Scientist: The starting design is a nanobody against a putative SET domain-containing protein from leotiomyceta, perhaps just one domain of it.

The target reads: MRAVYWSINRSWEAYIEGSVGPSDFMRTPFGAAYQIVTIEGKGRGIIASRDIAAGEVVLRETPVLVAPIDSSNFLLFLLLPQKAIEAVPLLHNAHPQERPFSLRQDIPLHRLLDIFSGIMSTNSFGVTATNCQIGILLLTGSLFNHSDTPNVARTWDAEKEQEIFVSLRDIKKGEELVHDYVPGVQGRTRREKLKQYGI

The nanobody reads: QVQLVQSGGGLVQAGGSLRLSCAASVRFYYILIMGWYRQAPGKQRELVADISSSGDTKYADSGKGRFTISRDNAKNTVYLQMNRLKPEDTAVYYCHAEYSLFFPGEAWGQGTQVTVSS

Folding the sequences together gives this model.
């Protein structure tokens, strides 16, 4: 059983250290092949900031959370550093929430767990490591939208413990970068699992 | 790990009714589809009915028009109302769930005997 753990990219690290303002994880890093944008009718999304060659890595990200396949241990969320816990609720939650959330507010534990469950359901992915299956939560990687005809694929780098987003074809500047949230899942199960993600 | 707890079943006269229920004990799993399969001695396990989290239903022909499936999403519980039961409905009925958090998975209930006497 793998323990829940925390890691952050440089944008999130700067936010947590207080060197940048709130929601800075949603800003495009300097020099990135991608740009975080608002897309009409879809909310946040990611587009190519330049032409991207087939097979090029567009994002490499260490998950903010790695969870065992049995996620009954969501209470371990509360053991993360406070700034990391504050970053997770900035992700989209497709399961109804009535108001903005701050972990510095005095809230009942069951509400906190429901909020995190909604965020995990909306944003987490399963990956197959060398000898096990795990769940991951990404911050920047969660901003990619879904497509049944993706131009980006996700691959787990077990050695570095990072998720890699790789272009599937040549992509022109300005095209939206999209991936399949549920690769290998077909039929009715696919439709229902996409609804879990809010699609 | 999702656990399914079944209730209901038993012995009933032909033409009678039974209601089966199945509750999933889960907090952090997303239950995609829940339903019922049955298996008579010497036969393969077969779908009876299922219902998705959005309410989309699927019925096997053998029970269509006599069986009704329903779901309480707040309780992660499904119910199978079986009316106008026939001796041919005699089988062990198994609750089944397709669930997901990171990967799709499935779980089975312990099974309950339904016996329809002539």

How does it sit?

Colleague: Every structure and outcome here is computed, and none is measured. Numbering runs sequentially along each chain, with no antibody scheme. The binder's CDR1 and CDR2 meet a target helix bearing Arg188, Glu192 and Lys193, while CDR3 rests Phe102 and Phe103 against the target's Ile69 and nearby strands.

Scientist: Does L32P make the binder–target association less stable?

Colleague: Yes, far less stable in the prediction. Leu32 in CDR1 leans on the target's Glu192 and Lys193, and with proline no reliable binding arrangement emerges. Proline has less reach and constrains the backbone, which may distort the loop.

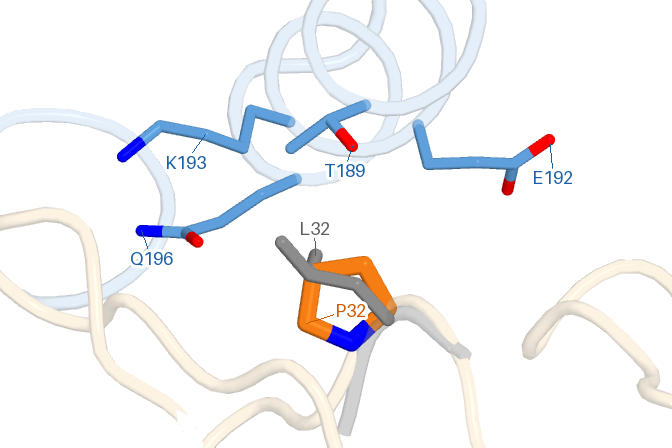
L32P beside the target's Glu192 and Lys193, with the old side chain gray, the new one orange and target residues blue. Throughout, dashed lines are the polar contacts of just the one model drawn; the discussion ignores those that don't recur across predictions.

Scientist: Which direction does affinity move with T57W?

Colleague: It is predicted to stay put. Threonine and tryptophan at this CDR2 position both only graze the target's Arg188, so the extra bulk apparently finds no use. Thr57 stays.

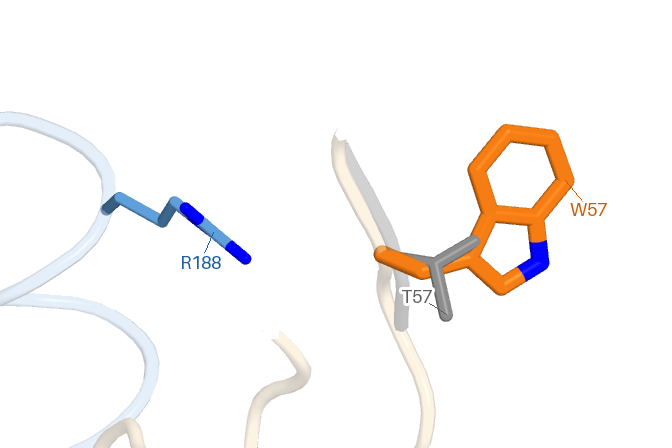
T57W near the target's Arg188.

Scientist: Is L101Y an upgrade over the running best?

Colleague: No, it's a predicted downgrade. This CDR3 residue keeps its backbone hydrogen bond to the target's Lys193, but the binder's Tyr30, Ile33 and Phe102 lose touch with His95, Glu192 and Phe125, respectively. The larger ring may nudge the binder out of place.

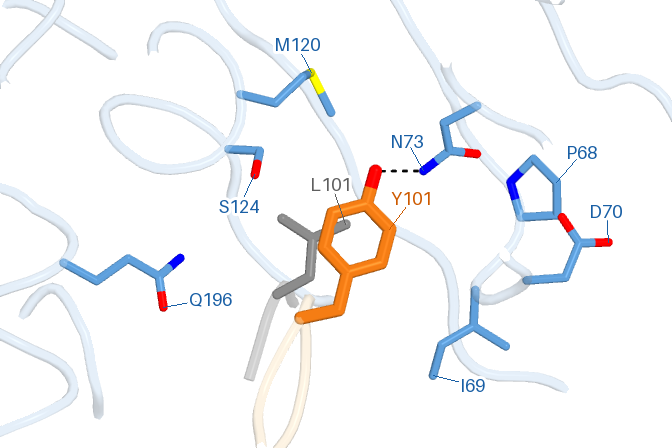
L101Y near the target's Ile69, Asp70 and Met120.

Scientist: True or false: the I33D variant would outperform the running best.

Colleague: False, it is expected to underperform badly. Ile33 in CDR1 lies against the target's Arg188 and Glu192, and the aspartate variant has no dependable pose. It probably sacrifices nonpolar contact while bringing negative charge near Glu192.

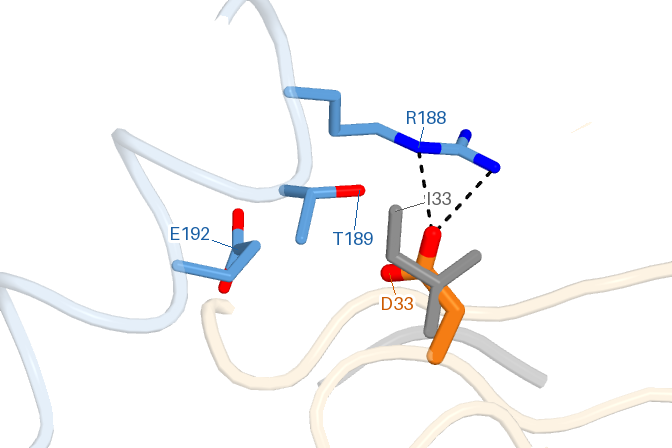
I33D beside the target's Arg188 and Glu192.

Scientist: Does F28D give better affinity than the running best has?

Colleague: Yes, better predicted affinity, so it is carried forward. Phe28 in CDR1 touches the target's Ser72, Phe74, Leu113 and Ser117, whereas aspartate finds no lasting partner. However, the binder's Tyr29 gains contact with His95 and Ser117 and a backbone hydrogen bond to Gln196, while Tyr30 lets go of His95 and Gln196. Removing the ring may let the loop settle more comfortably.

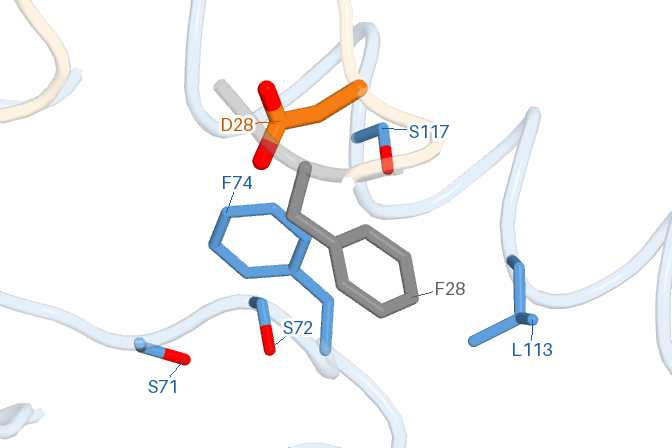
F28D near the target's Phe74, Leu113 and Ser117.

Scientist: On that background, does L32P lose or gain affinity?

Colleague: It loses a great deal, by prediction. Leu32 now touches the target's Gln196 as well as Glu192 and Lys193, and proline again leaves the complex without a trustworthy pose.

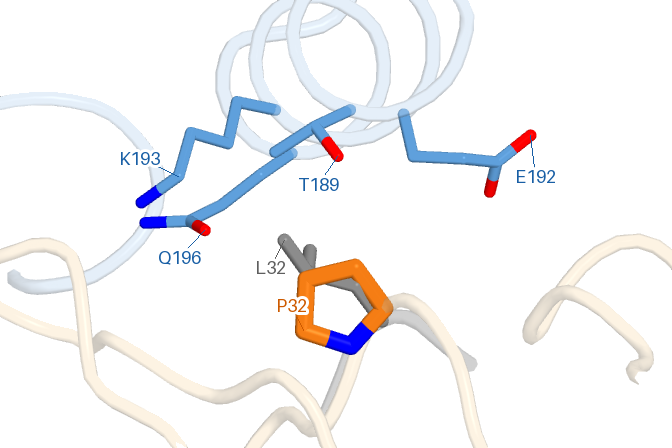
L32P among the target's Glu192, Lys193 and Gln196.

Scientist: Does F102P make the association less stable?

Colleague: Yes, the modelled association is much less stable. Phe102 in CDR3 nestles among the target's Ala67, Ile69, Met120, Ser124 and Gly135. The proline variant cannot be placed with confidence, plausibly because its small ring cannot fill that largely nonpolar pocket.

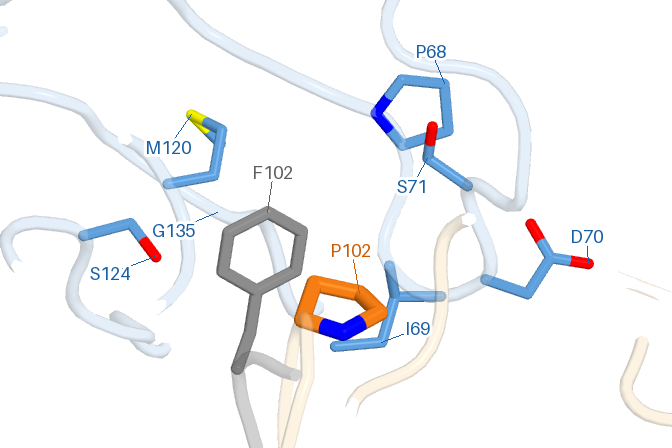
F102P laid onto the earlier design's pose, near the target's Ile69, Met120 and Ser124.

Scientist: Which way does affinity move with F103T?

Colleague: Essentially nowhere, in the prediction. Phe103 in CDR3 covers the target's Ile69, Gly126, Val127 and Gln133, and threonine keeps only Gly126. The binder's Leu101 and Pro104 pick up contacts with Asp70 and Thr189, which may compensate, though Leu101 loses others. Phe103 stays.

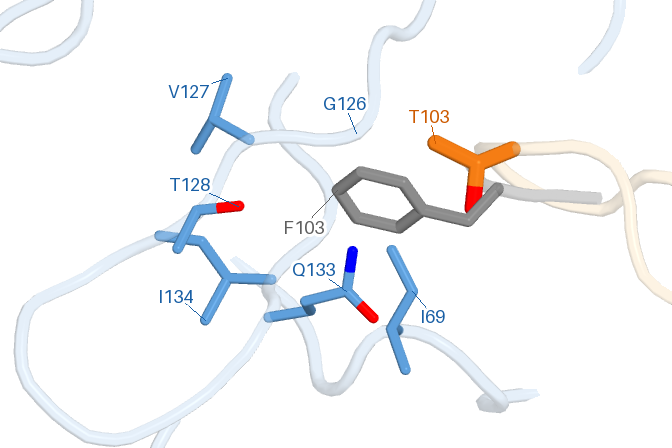
F103T beside the target's Ile69, Gly126 and Val127.

Scientist: Is F102T an upgrade?

Colleague: No, it's a large predicted downgrade. The ring's contacts around the target's Ile69 and Met120 give way to an uncertain pose. Threonine is likely too short and polar for this pocket.

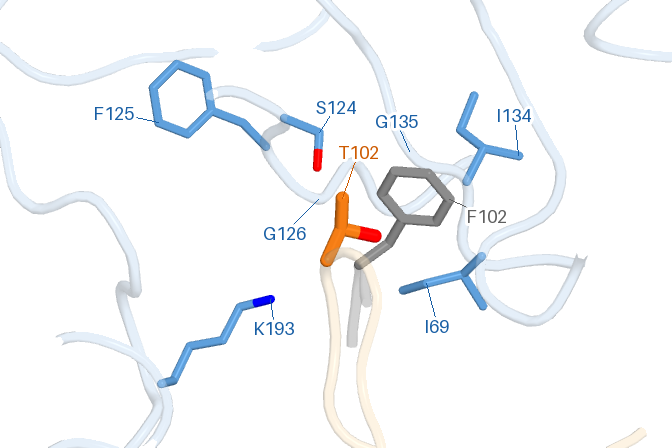
F102T near the target's Ile69, Ser124 and Gly135.

Scientist: True or false: S100F would outperform the running best.

Colleague: True, it is predicted to, and it joins F28D. Ser100 in CDR3 touches the target's Lys193 and makes a backbone hydrogen bond to it. Phenylalanine gives up the bond but stays against Lys193 and reaches Val182. That nonpolar contact seems to outweigh the losses, which include the binder's Ser54 bond to Lys195.

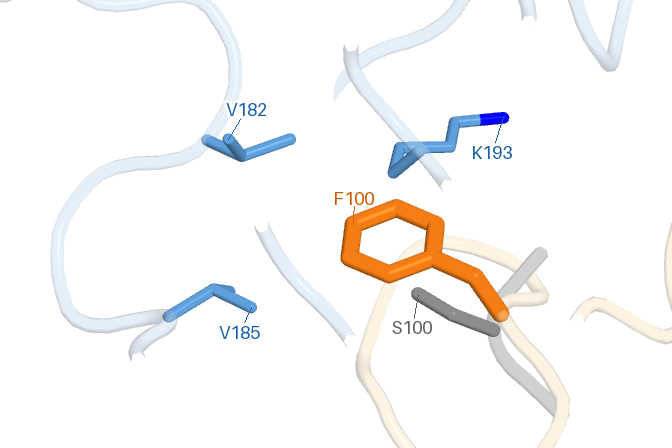
S100F beside the target's Val182, Val185 and Lys193.

Scientist: Does F102M give better affinity?

Colleague: No, predicted affinity is about equal. Methionine keeps the ring's contacts with the target's Ile69, Ser124 and Gly135, but drops Ala67 and Met120. A long hydrophobic chain apparently suffices, perhaps helped by new hydrogen bonds from the binder's Tyr29 and Ser53. Phe102 stays.

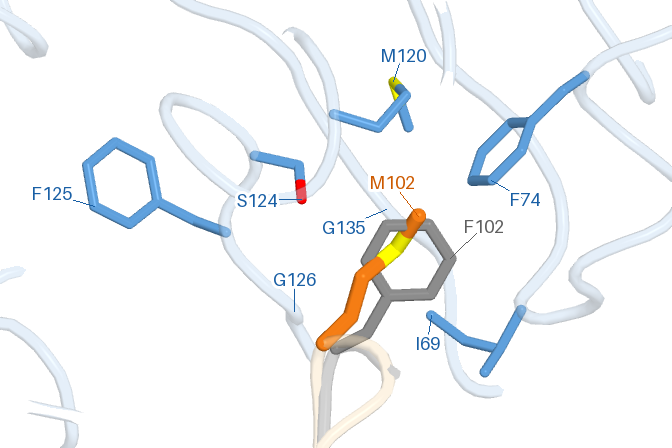
F102M among the target's Ile69, Ser124 and Gly135.

Scientist: Does D50L lose or gain affinity?

Colleague: It is computed to lose heavily. Asp50 in CDR2 forms a salt bridge with the target's Arg188, which uncharged leucine only brushes. The binder's Glu98 pairs with Arg188 instead, but Ser52 loses its bond to Glu192 and Arg27 its salt bridge to Asp114. The replacement pairing appears insufficient.

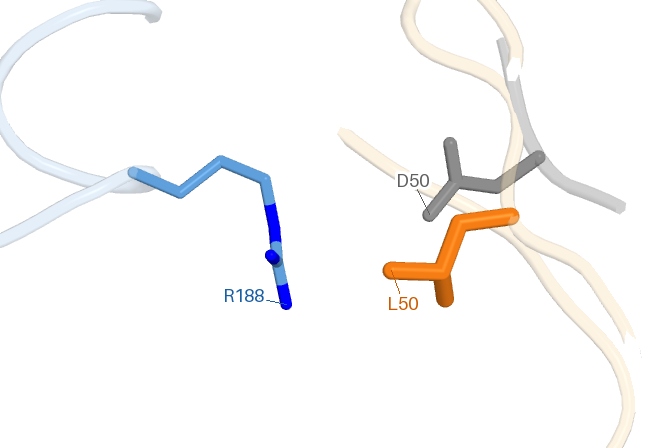
D50L beside the target's Arg188.

Scientist: Do Y29S and L101H together make the association less stable?

Colleague: No, it is predicted to become more stable, and both are kept. In CDR1, serine surrenders Tyr29's hold on the target's His95 and Ser117 and scarcely reaches Gln196. In CDR3, leucine only skims the target's Ile69 and Ser71, whereas histidine hydrogen-bonds to their backbone. The binder's Phe100 also gains Val185, while Arg27 loses Asp114. The new bonds could explain the gain, but this round cannot separate the two mutations.

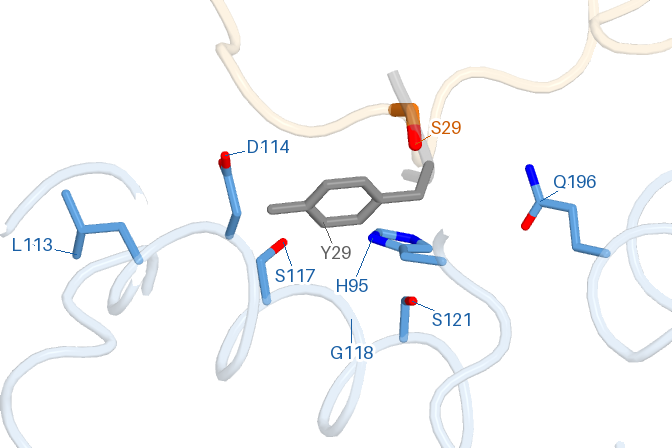
Y29S near the target's His95, Ser117 and Gln196.

Scientist: Which direction does affinity take with F103G?

Colleague: Sharply downward, as modelled. The ring's contacts with the target's Ile69, Gly126, Val127 and Gln133 vanish, and nothing persistent replaces them. Since threonine is tolerated on an earlier background, the trouble may be having no side chain at all, or a floppier loop.

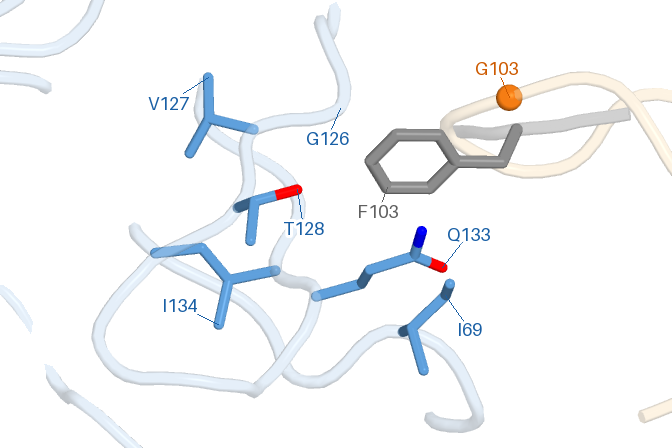
F103G near the target's Ile69, Gly126 and Gln133.

Scientist: Is L32P an upgrade over the current running best?

Colleague: No, it's a steep predicted downgrade. Proline retains leucine's contacts with the target's Thr189 and Glu192 but loses Lys193. That modest change hardly explains the drop, so backbone strain remains a possibility.

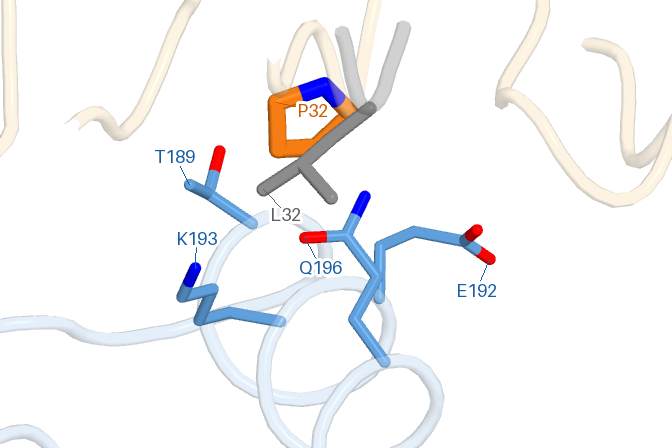
L32P beside the target's Thr189, Glu192 and Lys193.

Scientist: Which design is best overall?

Colleague: The one carrying F28D, Y29S, S100F and L101H. Its predicted binding is far better than the start's, with a confidently modelled interface in which Asp28 now hydrogen-bonds to the target's Ser117.

Its sequence is: QVQLVQSGGGLVQAGGSLRLSCAASVRDSYILIMGWYRQAPGKQRELVADISSSGDTKYADSGKGRFTISRDNAKNTVYLQMNRLKPEDTAVYYCHAEYFHFFPGEAWGQGTQVTVSS

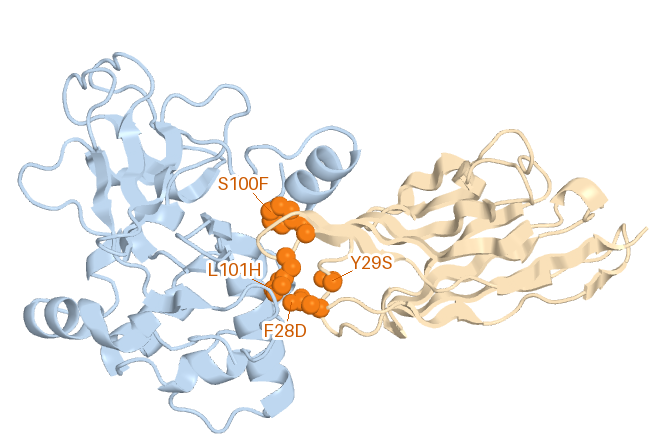
The whole final complex, with the target pale blue, the binder pale orange and side chains that differ from the start as orange spheres.

Scientist: So what does this target want from a binder?

Colleague: The predictions favor a hydrophobic CDR3: phenylalanine at 100 against the target's Val182, Val185 and Lys193, phenylalanine or methionine at 102 near Ile69, and a side chain at 103, where phenylalanine or threonine serves. Along the target's helix, they favor the binder's nonpolar Leu32 and Ile33, with acidic Asp50 facing Arg188. Aspartate beats phenylalanine at 28, while histidine at 101, bonding to the target's backbone, is supported only together with Ser29. They argue against proline at 32, aspartate at 33, leucine at 50, tyrosine at 101, proline or threonine at 102, and glycine at 103.